Biochemist: The target is the bacterial Pleckstrin homology domain-containing protein from Sphingomonas deserti.

Target sequence: MQQAFPGAMLVTDPAFRAFAAIAGVLFPPQIGRMRILDVDELSPTEAAERTPHLVDGERVYAGFASATGLILFTELRILLVQREHLLQEKIETASYPWRQLRHFAITDASEGSRSVLRIWLADEQQPLHLRANPGTDLAALQRLLAARLA

Starting binder: MSNKEEFNKYLDDIARVIDILKKTGDEEKAAKALEIIVKRILKFFKERGIENDEEYGEIFEERAREVLQ

Predicted structure:
């Protein structure tokens, strides 16, 4: 049987999806509040296939899945694809042009904690949080972000 | 009963629904039950002035890890 790629089993697990949906309602990840935690990396192909509203030929550099949605880093922009609430099926896609990347910070893993990459976009006061699940490496993303700040 | 103790009782209810979901696969029934519990939690938060609190988020995440292991 063909193995799902890393993190896909968490996305397809109905119990995991239920907790993720509940978290989205109780502790809403709003675009302006920029939360997305506990991510697995997707291949650029899978990320592109699962993301609405990509422009034809828009190259995906990196994609990450959390329980509540997807974040993509493309040649044009940073995309957040999120389900807003447990009681709604609406999916919101937010686009941030690269010029809206203000800064980022990485906190390396330590005893009992995982690496966290925080990304400040536009005039949002709270950062986007990417906390790496086991097996996920944020080093390539960190390099991409650094290149885009230059 | 403290607010955190009361919140944990709601999380116990969620855990029971999730256990049933794991055993039966009945996503529609679980969604209906969870909706009721979530509405009660939202009312509880509003009544106590709990707004997007990081400590409650951490309590929720820890319980989720325990249930999903």
């Amino acid at each position: 049987m063909q193995q799902a790629f890393p993190g896909a089993m968490l996305v397809t697990d109905p119990a995991f999806r239920a907790f993720a949906a509940i978290a989205g309602v109780l502790f809403p990840p709003q675009i302006g509040r920029m939360r997305i935690l506990d991510v697995d990396e997707l291949s650029p192909t899978e990320a592109a296939e699962r993301t609405p509203h990509l422009v034809d030929g828009e190259r995906v550099y990196a994609g990450f899945a959390s329980a509540t949605g997807l974040i993509l880093f493309t040649e044009l922009r940073i995309l957040l694809v999120q389900r807003e609430h447990l009681l709604q099926e609406k999916i919101e896609t937010a686009s941030y042009p690269w010029r809206q990347l203000r800064h980022f910070a990485i906190t390396d893993a330590s005893e009992g904690s995982r690496s966290v990459l925080r990304i400040w976009l536009a005039d949002e006061q709270q950062p986007l949080h990417l906390r790496a699940n086991p097996g996920t490496d944020l080093a390539a993303l960190q390099r991409l972000l650094a290149a885009r700040l230059a | 009963m403290s607010n955190k103790e009361e919140f944990n009782k709601y999380l116990d209810d969620i855990a029971r629904v999730i256990d049933i979901l794991k055993k039966t696969g009945d996503e529609e029934k679980a969604a209906k039950a969870l909706e009721i519990i979530v509405k009660r939690i939202l009312k509880f938060f509003k009544e106590r002035g709990i707004e997007n609190d990081e400590e409650y988020g951490e309590i929720f995440e820890e319980r989720a890890r325990e249930v999903l292991q």

Structural biologist: Every structure and outcome here is a computed prediction, with no measurement behind it.

Biochemist: How would you describe the impact of Phe60Val on binding?

Structural biologist: Negative, the prediction says. From the binder's third helix, Phe60 spans the target's Phe19, Ile22, Ala23, Leu26 and Phe27. Valine misses Ala23 and Phe27, and the binder moves, breaking its Glu27 salt bridge to target Arg17. Valine is probably too small for this broad hydrophobic patch.

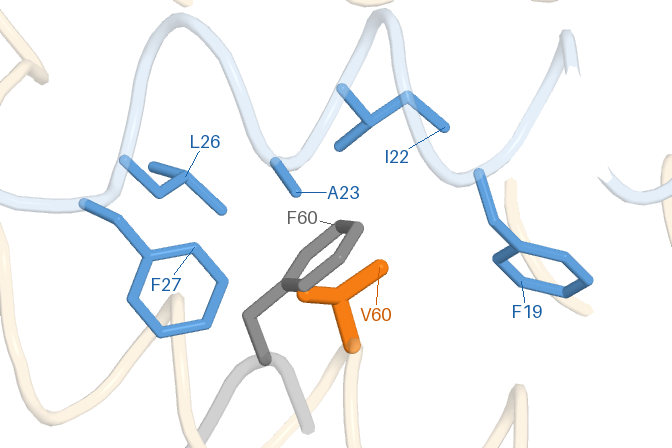
Phe60Val beside target Phe19, Ile22, Ala23, Leu26 and Phe27, with the old side chain gray, the new one orange and target residues blue. Here and below, any dashes link polar atoms that lie close in one sampled model; some don't hold up in repeat predictions, and the text doesn't count them.

Biochemist: Leu42Phe: keep or toss?

Structural biologist: Toss; predicted binding worsens. Leu42, in the second helix, lies against target Val25 and Leu26. Phenylalanine holds only Val25, and as the binder repositions, its Val38 loses that residue. The ring seems to fit less well than a branched chain.

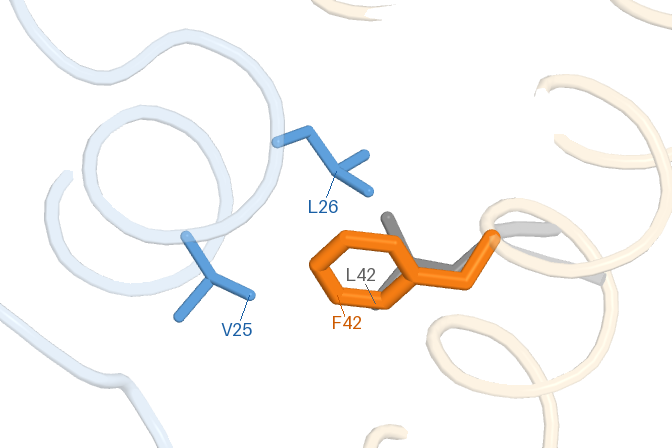
Leu42Phe with target Val25 and Leu26.

Biochemist: Before I put Ala64Gln on the order sheet, does it hurt binding?

Structural biologist: Yes, modelled binding suffers. Both residues touch target Phe19 from the third helix, so the contacts don't explain it. A long polar side chain may be awkward beside that hydrophobic ring.

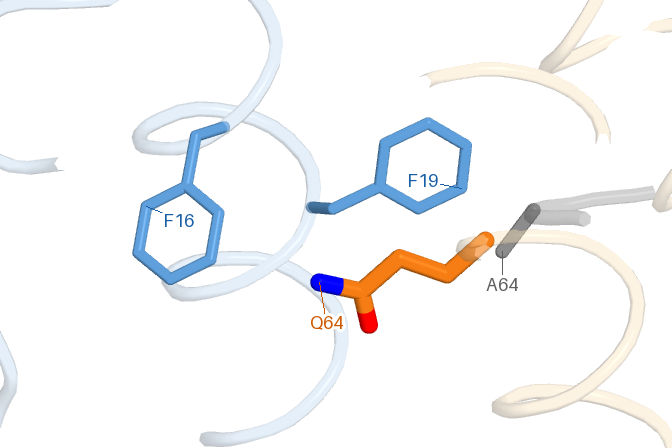
Ala64Gln with target Phe16 and Phe19.

Biochemist: What's the verdict on Phe45Leu?

Structural biologist: Unfavorable: weaker predicted binding. Phe45, in the second helix, covers target Leu26 and Phe27, whereas leucine meets Val25 and Leu26. The binder settles differently, gaining contacts with target Pro14 and Ala18 but losing others, including the bridge to Arg17. The ring's reach may help hold the original orientation.

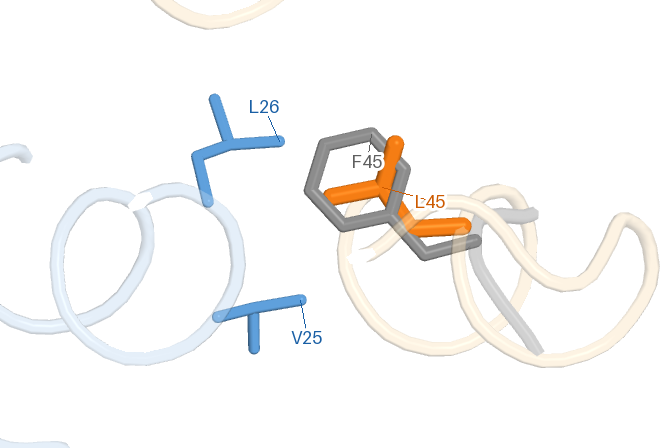
Leu replacing Phe45 near target Val25 and Leu26, with the old binder overlaid on the new pose.

Biochemist: Were the binder to carry Leu21Tyr, how would it fare against the template, our best design up to now?

Structural biologist: Likely worse. This first-helix position touches target Pro14 either way, but with tyrosine the salt bridge from binder Glu27 to target Arg17 disappears. Perhaps the larger ring disturbs that end of the interface.

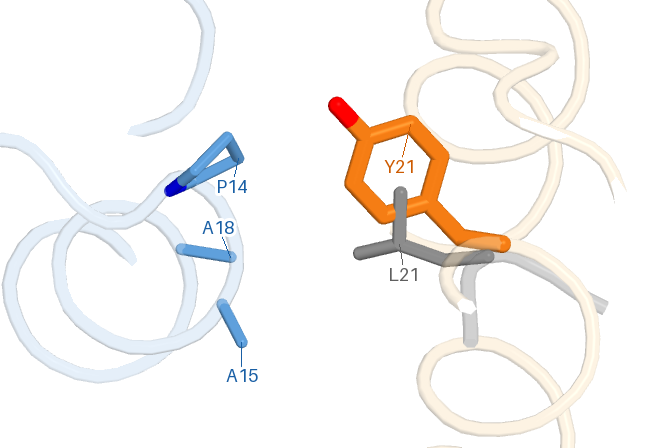
Leu21Tyr with target Pro14, Ala15 and Ala18.

Biochemist: What's the likely effect of Leu34Val?

Structural biologist: A predicted loss in binding. Both side chains meet target Ile22 from the second helix, leaving no obvious cause in the contacts. Shorter valine may fill the space less snugly.

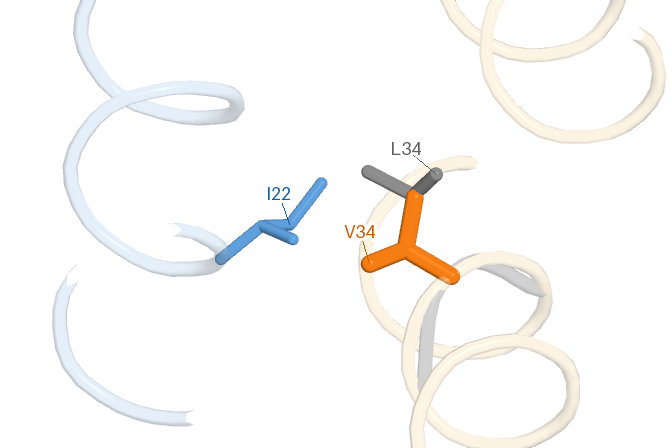
Leu34Val at target Ile22, with the old binder overlaid on the new pose.

Biochemist: How would you describe the impact of Glu54Lys?

Structural biologist: Strongly positive in the prediction, so it enters the template. Glu54, at the start of the third helix, has no lasting target contact. Lysine lies against target Asp40, Ala65 and Ser66. The preceding binder loop engages too: the Gly49 backbone hydrogen-bonds to target Arg114 and Arg131, and Glu51 meets target Leu37. A positive charge presumably suits acidic Asp40, letting this region dock.

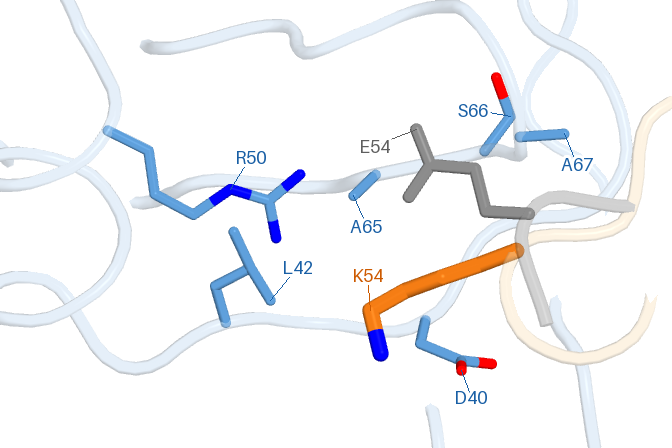
Glu54Lys with target Asp40, Arg50, Ala65 and Ser66, the old binder overlaid on the new pose.

Biochemist: Tyr56Leu in the next round: keep or toss?

Structural biologist: Keep; computed binding improves, and the template now carries both replacements. Tyr56, in the third helix, rests on target Phe27, which leucine only grazes. The gains lie elsewhere: binder Phe7 reaches target Leu26, Lys54 forms a backbone hydrogen bond with target Asp38, and Glu58 pairs with target Arg50. An unfavorable charge contact between binder Glu51 and Asp38 also goes. Shedding bulk may let the neighbors settle in.

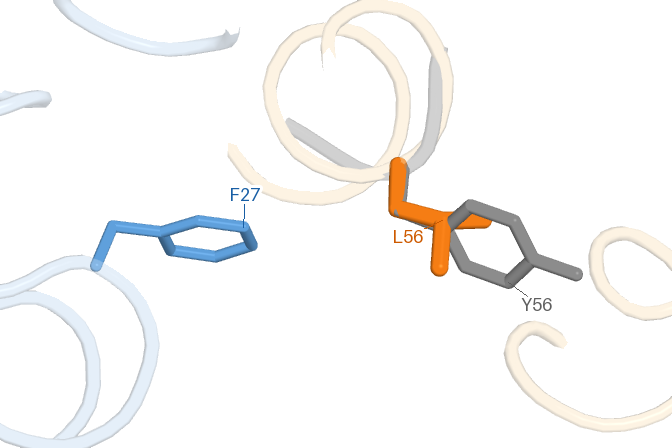
Tyr56Leu beside target Phe27.

Biochemist: Before I order Ile41Thr, does it hurt binding?

Structural biologist: Yes, badly, according to the prediction. Ile41, in the second helix, contacts target Leu26. Threonine meets Ile22 instead, and the binder slides, with first-helix Ile14, Leu21 and Lys22 each losing a contact. A smaller, polar residue probably can't anchor this hydrophobic spot.

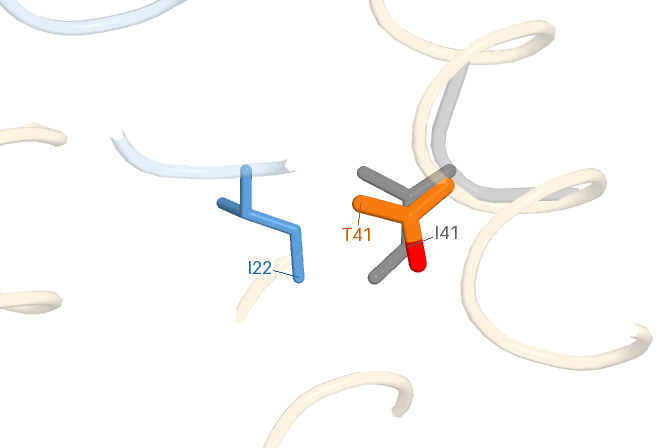
Ile41Thr near target Ile22, with the old binder overlaid on the new pose.

Biochemist: What's the verdict on Glu51Tyr?

Structural biologist: Very unfavorable: much weaker predicted binding. From the loop between the second and third helices, Glu51 forms salt bridges with target Arg35 and Arg131, touches Leu37 and makes backbone hydrogen bonds with Asp38. Tyrosine sustains none of this; the binder moves, and its Gly49 loses both hydrogen bonds. The target's arginines appear to need a negative partner.

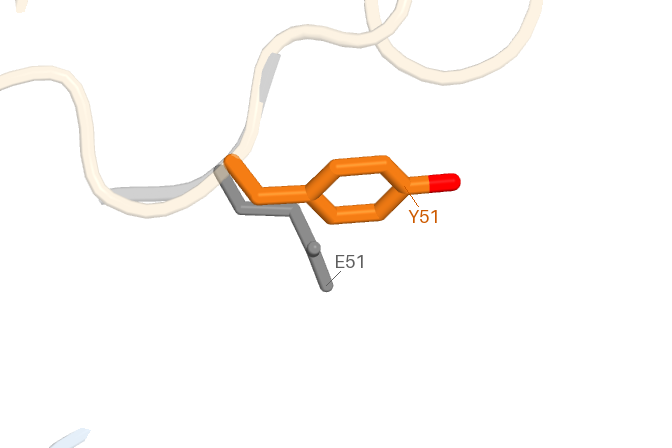
Glu51Tyr, with the old binder overlaid on the new pose and no target residue near enough to draw.

Biochemist: With Phe60Leu, how would the binder fare against the template?

Structural biologist: Likely far worse. In this template Phe60 also reaches target Leu86 and Leu87. Leucine retains Phe19, Ile22, Ala23 and Leu26 but loses those two and Phe27, and the binder reorients. Together with the valine result, this suggests the site needs the ring's full breadth.

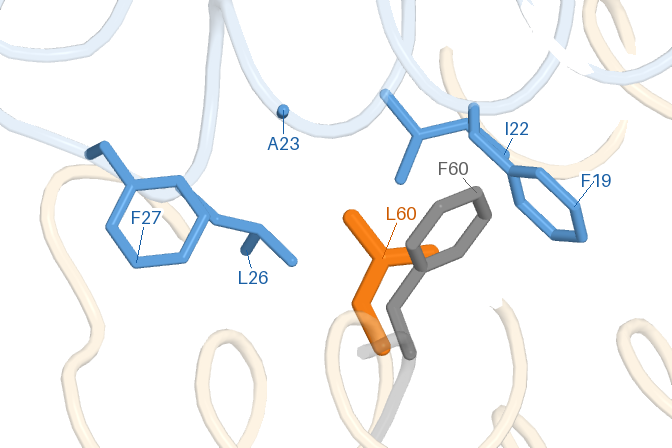
Phe60Leu with target Phe19, Ile22, Ala23, Leu26 and Phe27, the old binder overlaid on the new pose.

Biochemist: What's the likely effect of Leu34Tyr?

Structural biologist: A large predicted loss. Leucine sits against target Ile22, but the tyrosine variant can't be placed reliably on the target, so its contacts are uncertain. Since valine also falls short, I suspect a narrow size preference.

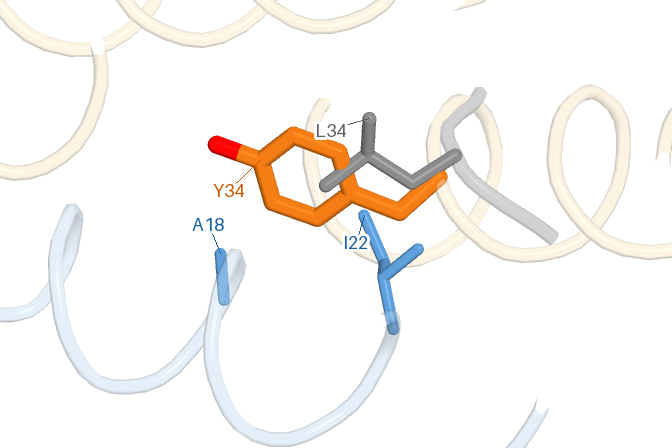
Leu34Tyr near target Ala18 and Ile22, with the variant overlaid on the earlier design's pose.

Biochemist: How would you describe the impact of Glu51Ala?

Structural biologist: Strongly negative, most likely. Alanine keeps no stable target contact, forfeiting the bridges to Arg35 and Arg131. Next door, binder Asn52 loses hydrogen bonds to target Gln30 and the Ile36 backbone. Small and large replacements both fare poorly, which points to the missing carboxylate more than to crowding.

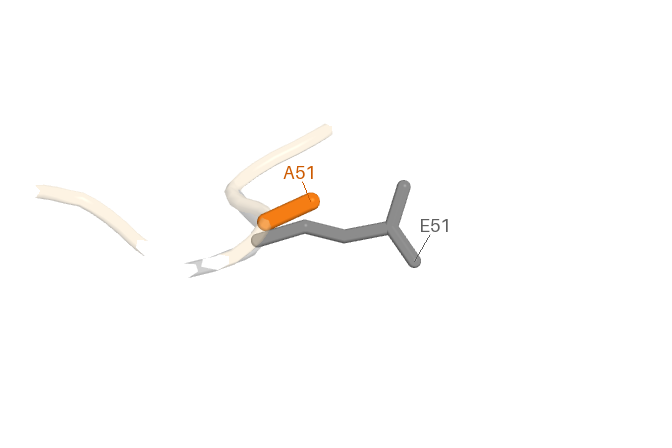
Glu51Ala, with the old binder overlaid on the new pose and no target residue within drawing range.

Biochemist: Lys54Glu: keep or toss?

Structural biologist: Toss; predicted binding worsens sharply. Lys54 has a salt bridge to target Asp40, a backbone bond with Asp38 and contacts with Ala65 and Ser66, though it sits near positive Arg50. Glutamate merely brushes target Met34 and Leu37. The binder shifts, and the Gly49 hydrogen bonds go. This reversal supports the idea that pairing with Asp40 secures the loop.

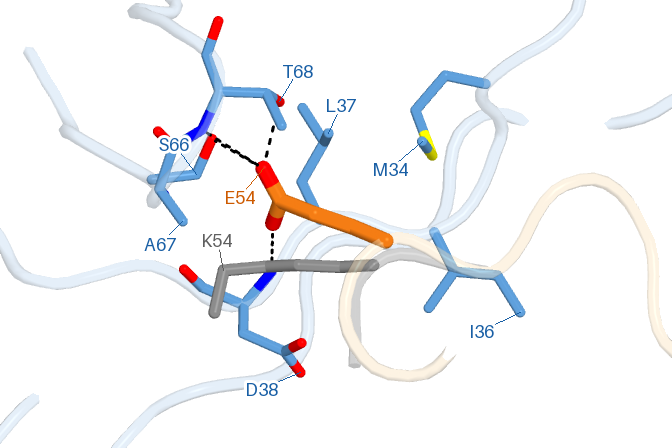
Lys54Glu near target Met34, Leu37 and Asp38, with the old binder overlaid on the new pose.

Biochemist: Before Glu58Trp goes on the order sheet, does it hurt?

Structural biologist: Yes, modelled binding suffers greatly. The third helix trades Glu58's salt bridge with target Arg50 for a tryptophan contact with target Gln2. Binder Glu61 and Arg65 gain contacts, but Lys54 loses its backbone bond with target Asp38. The new contacts apparently can't make up for the lost polar pairings.

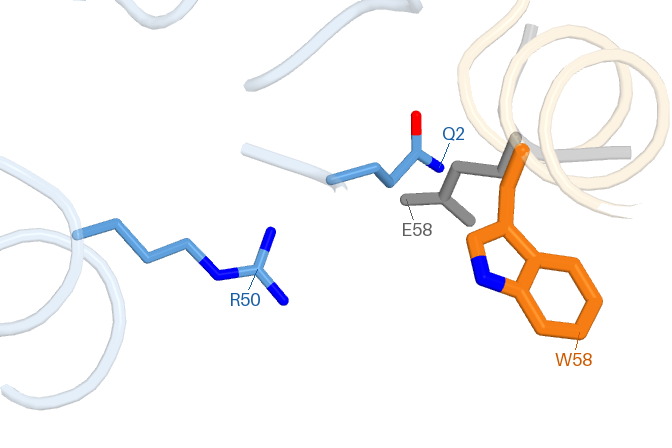
Glu58Trp with target Gln2 and Arg50.

Biochemist: What's the verdict on Asp53Pro?

Structural biologist: Very unfavorable: far weaker computed binding. Asp53, in the loop, hydrogen-bonds to target Asn133 and touches Asp38 despite their matching charges. Proline meets target Phe27 instead, and binder Lys54 loses its bonds to target Asp38 and Asp40. Proline's constrained backbone may pull the lysine out of position.

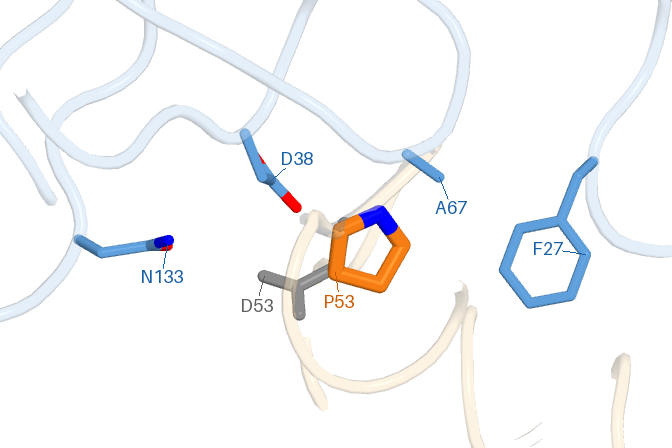
Asp53Pro with target Phe27, Asp38, Ala67 and Asn133.

Biochemist: Were the binder to carry Leu68Val, how would it fare?

Structural biologist: Likely on par with the template, which stays as it is. At the end of the third helix, both residues touch target Ala15 and Phe16, with valine exchanging Phe19 for Phe5. Binder Lys22 and Glu27 lose contacts with target Ala15 and Pro14, at no evident cost. This edge seems more forgiving.

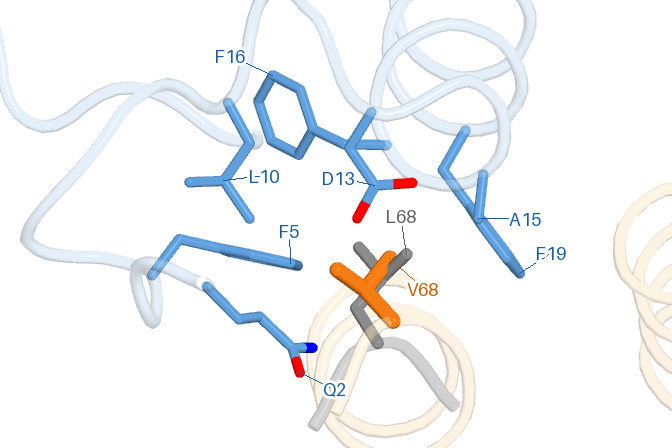
Leu68Val with target Phe5, Ala15, Phe16 and Phe19.

Biochemist: Which design comes out best overall?

Structural biologist: The one carrying Glu54Lys/Tyr56Leu. Its interface is modelled with confidence, and it is predicted to bind far better than the starting binder.

Final binder: MSNKEEFNKYLDDIARVIDILKKTGDEEKAAKALEIIVKRILKFFKERGIENDKELGEIFEERAREVLQ

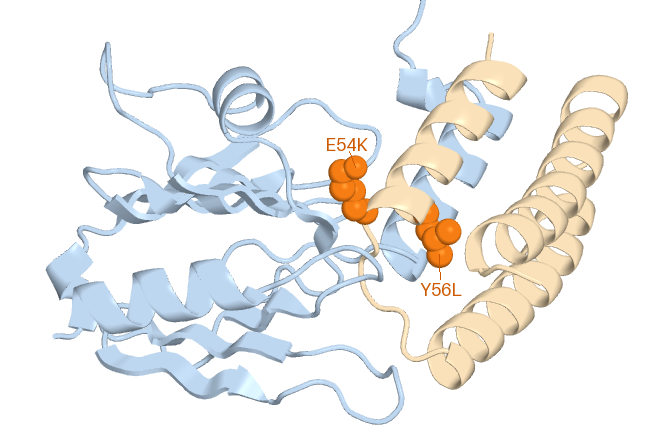
The final complex, with the target pale blue, the binder pale orange and the side chains that differ from the start as orange spheres.

Biochemist: So what does this target want from a binder?

Structural biologist: The predictions favor hydrophobic side chains of the right size over the target's helical patch around Phe19, Ile22 and Leu26. On the binder, that means a broad aromatic ring at 60, phenylalanine at 45, isoleucine at 41, leucine at 21, 34 and 42, and small alanine at 64. Leucine is preferred to tyrosine at 56, while 68 accepts leucine or valine.

They also favor matched charges in and after the binder's loop: Glu51 for target Arg35 and Arg131, Lys54 for target Asp40, and Glu58 for target Arg50, supported by hydrogen bonds from binder Gly49, Asn52 and Asp53. On these predictions, avoid shrinking binder residues 34, 45 or 60, putting rings at 21, 34 or 42, introducing polar groups at 41 or 64, placing proline at 53, or removing or reversing those paired charges.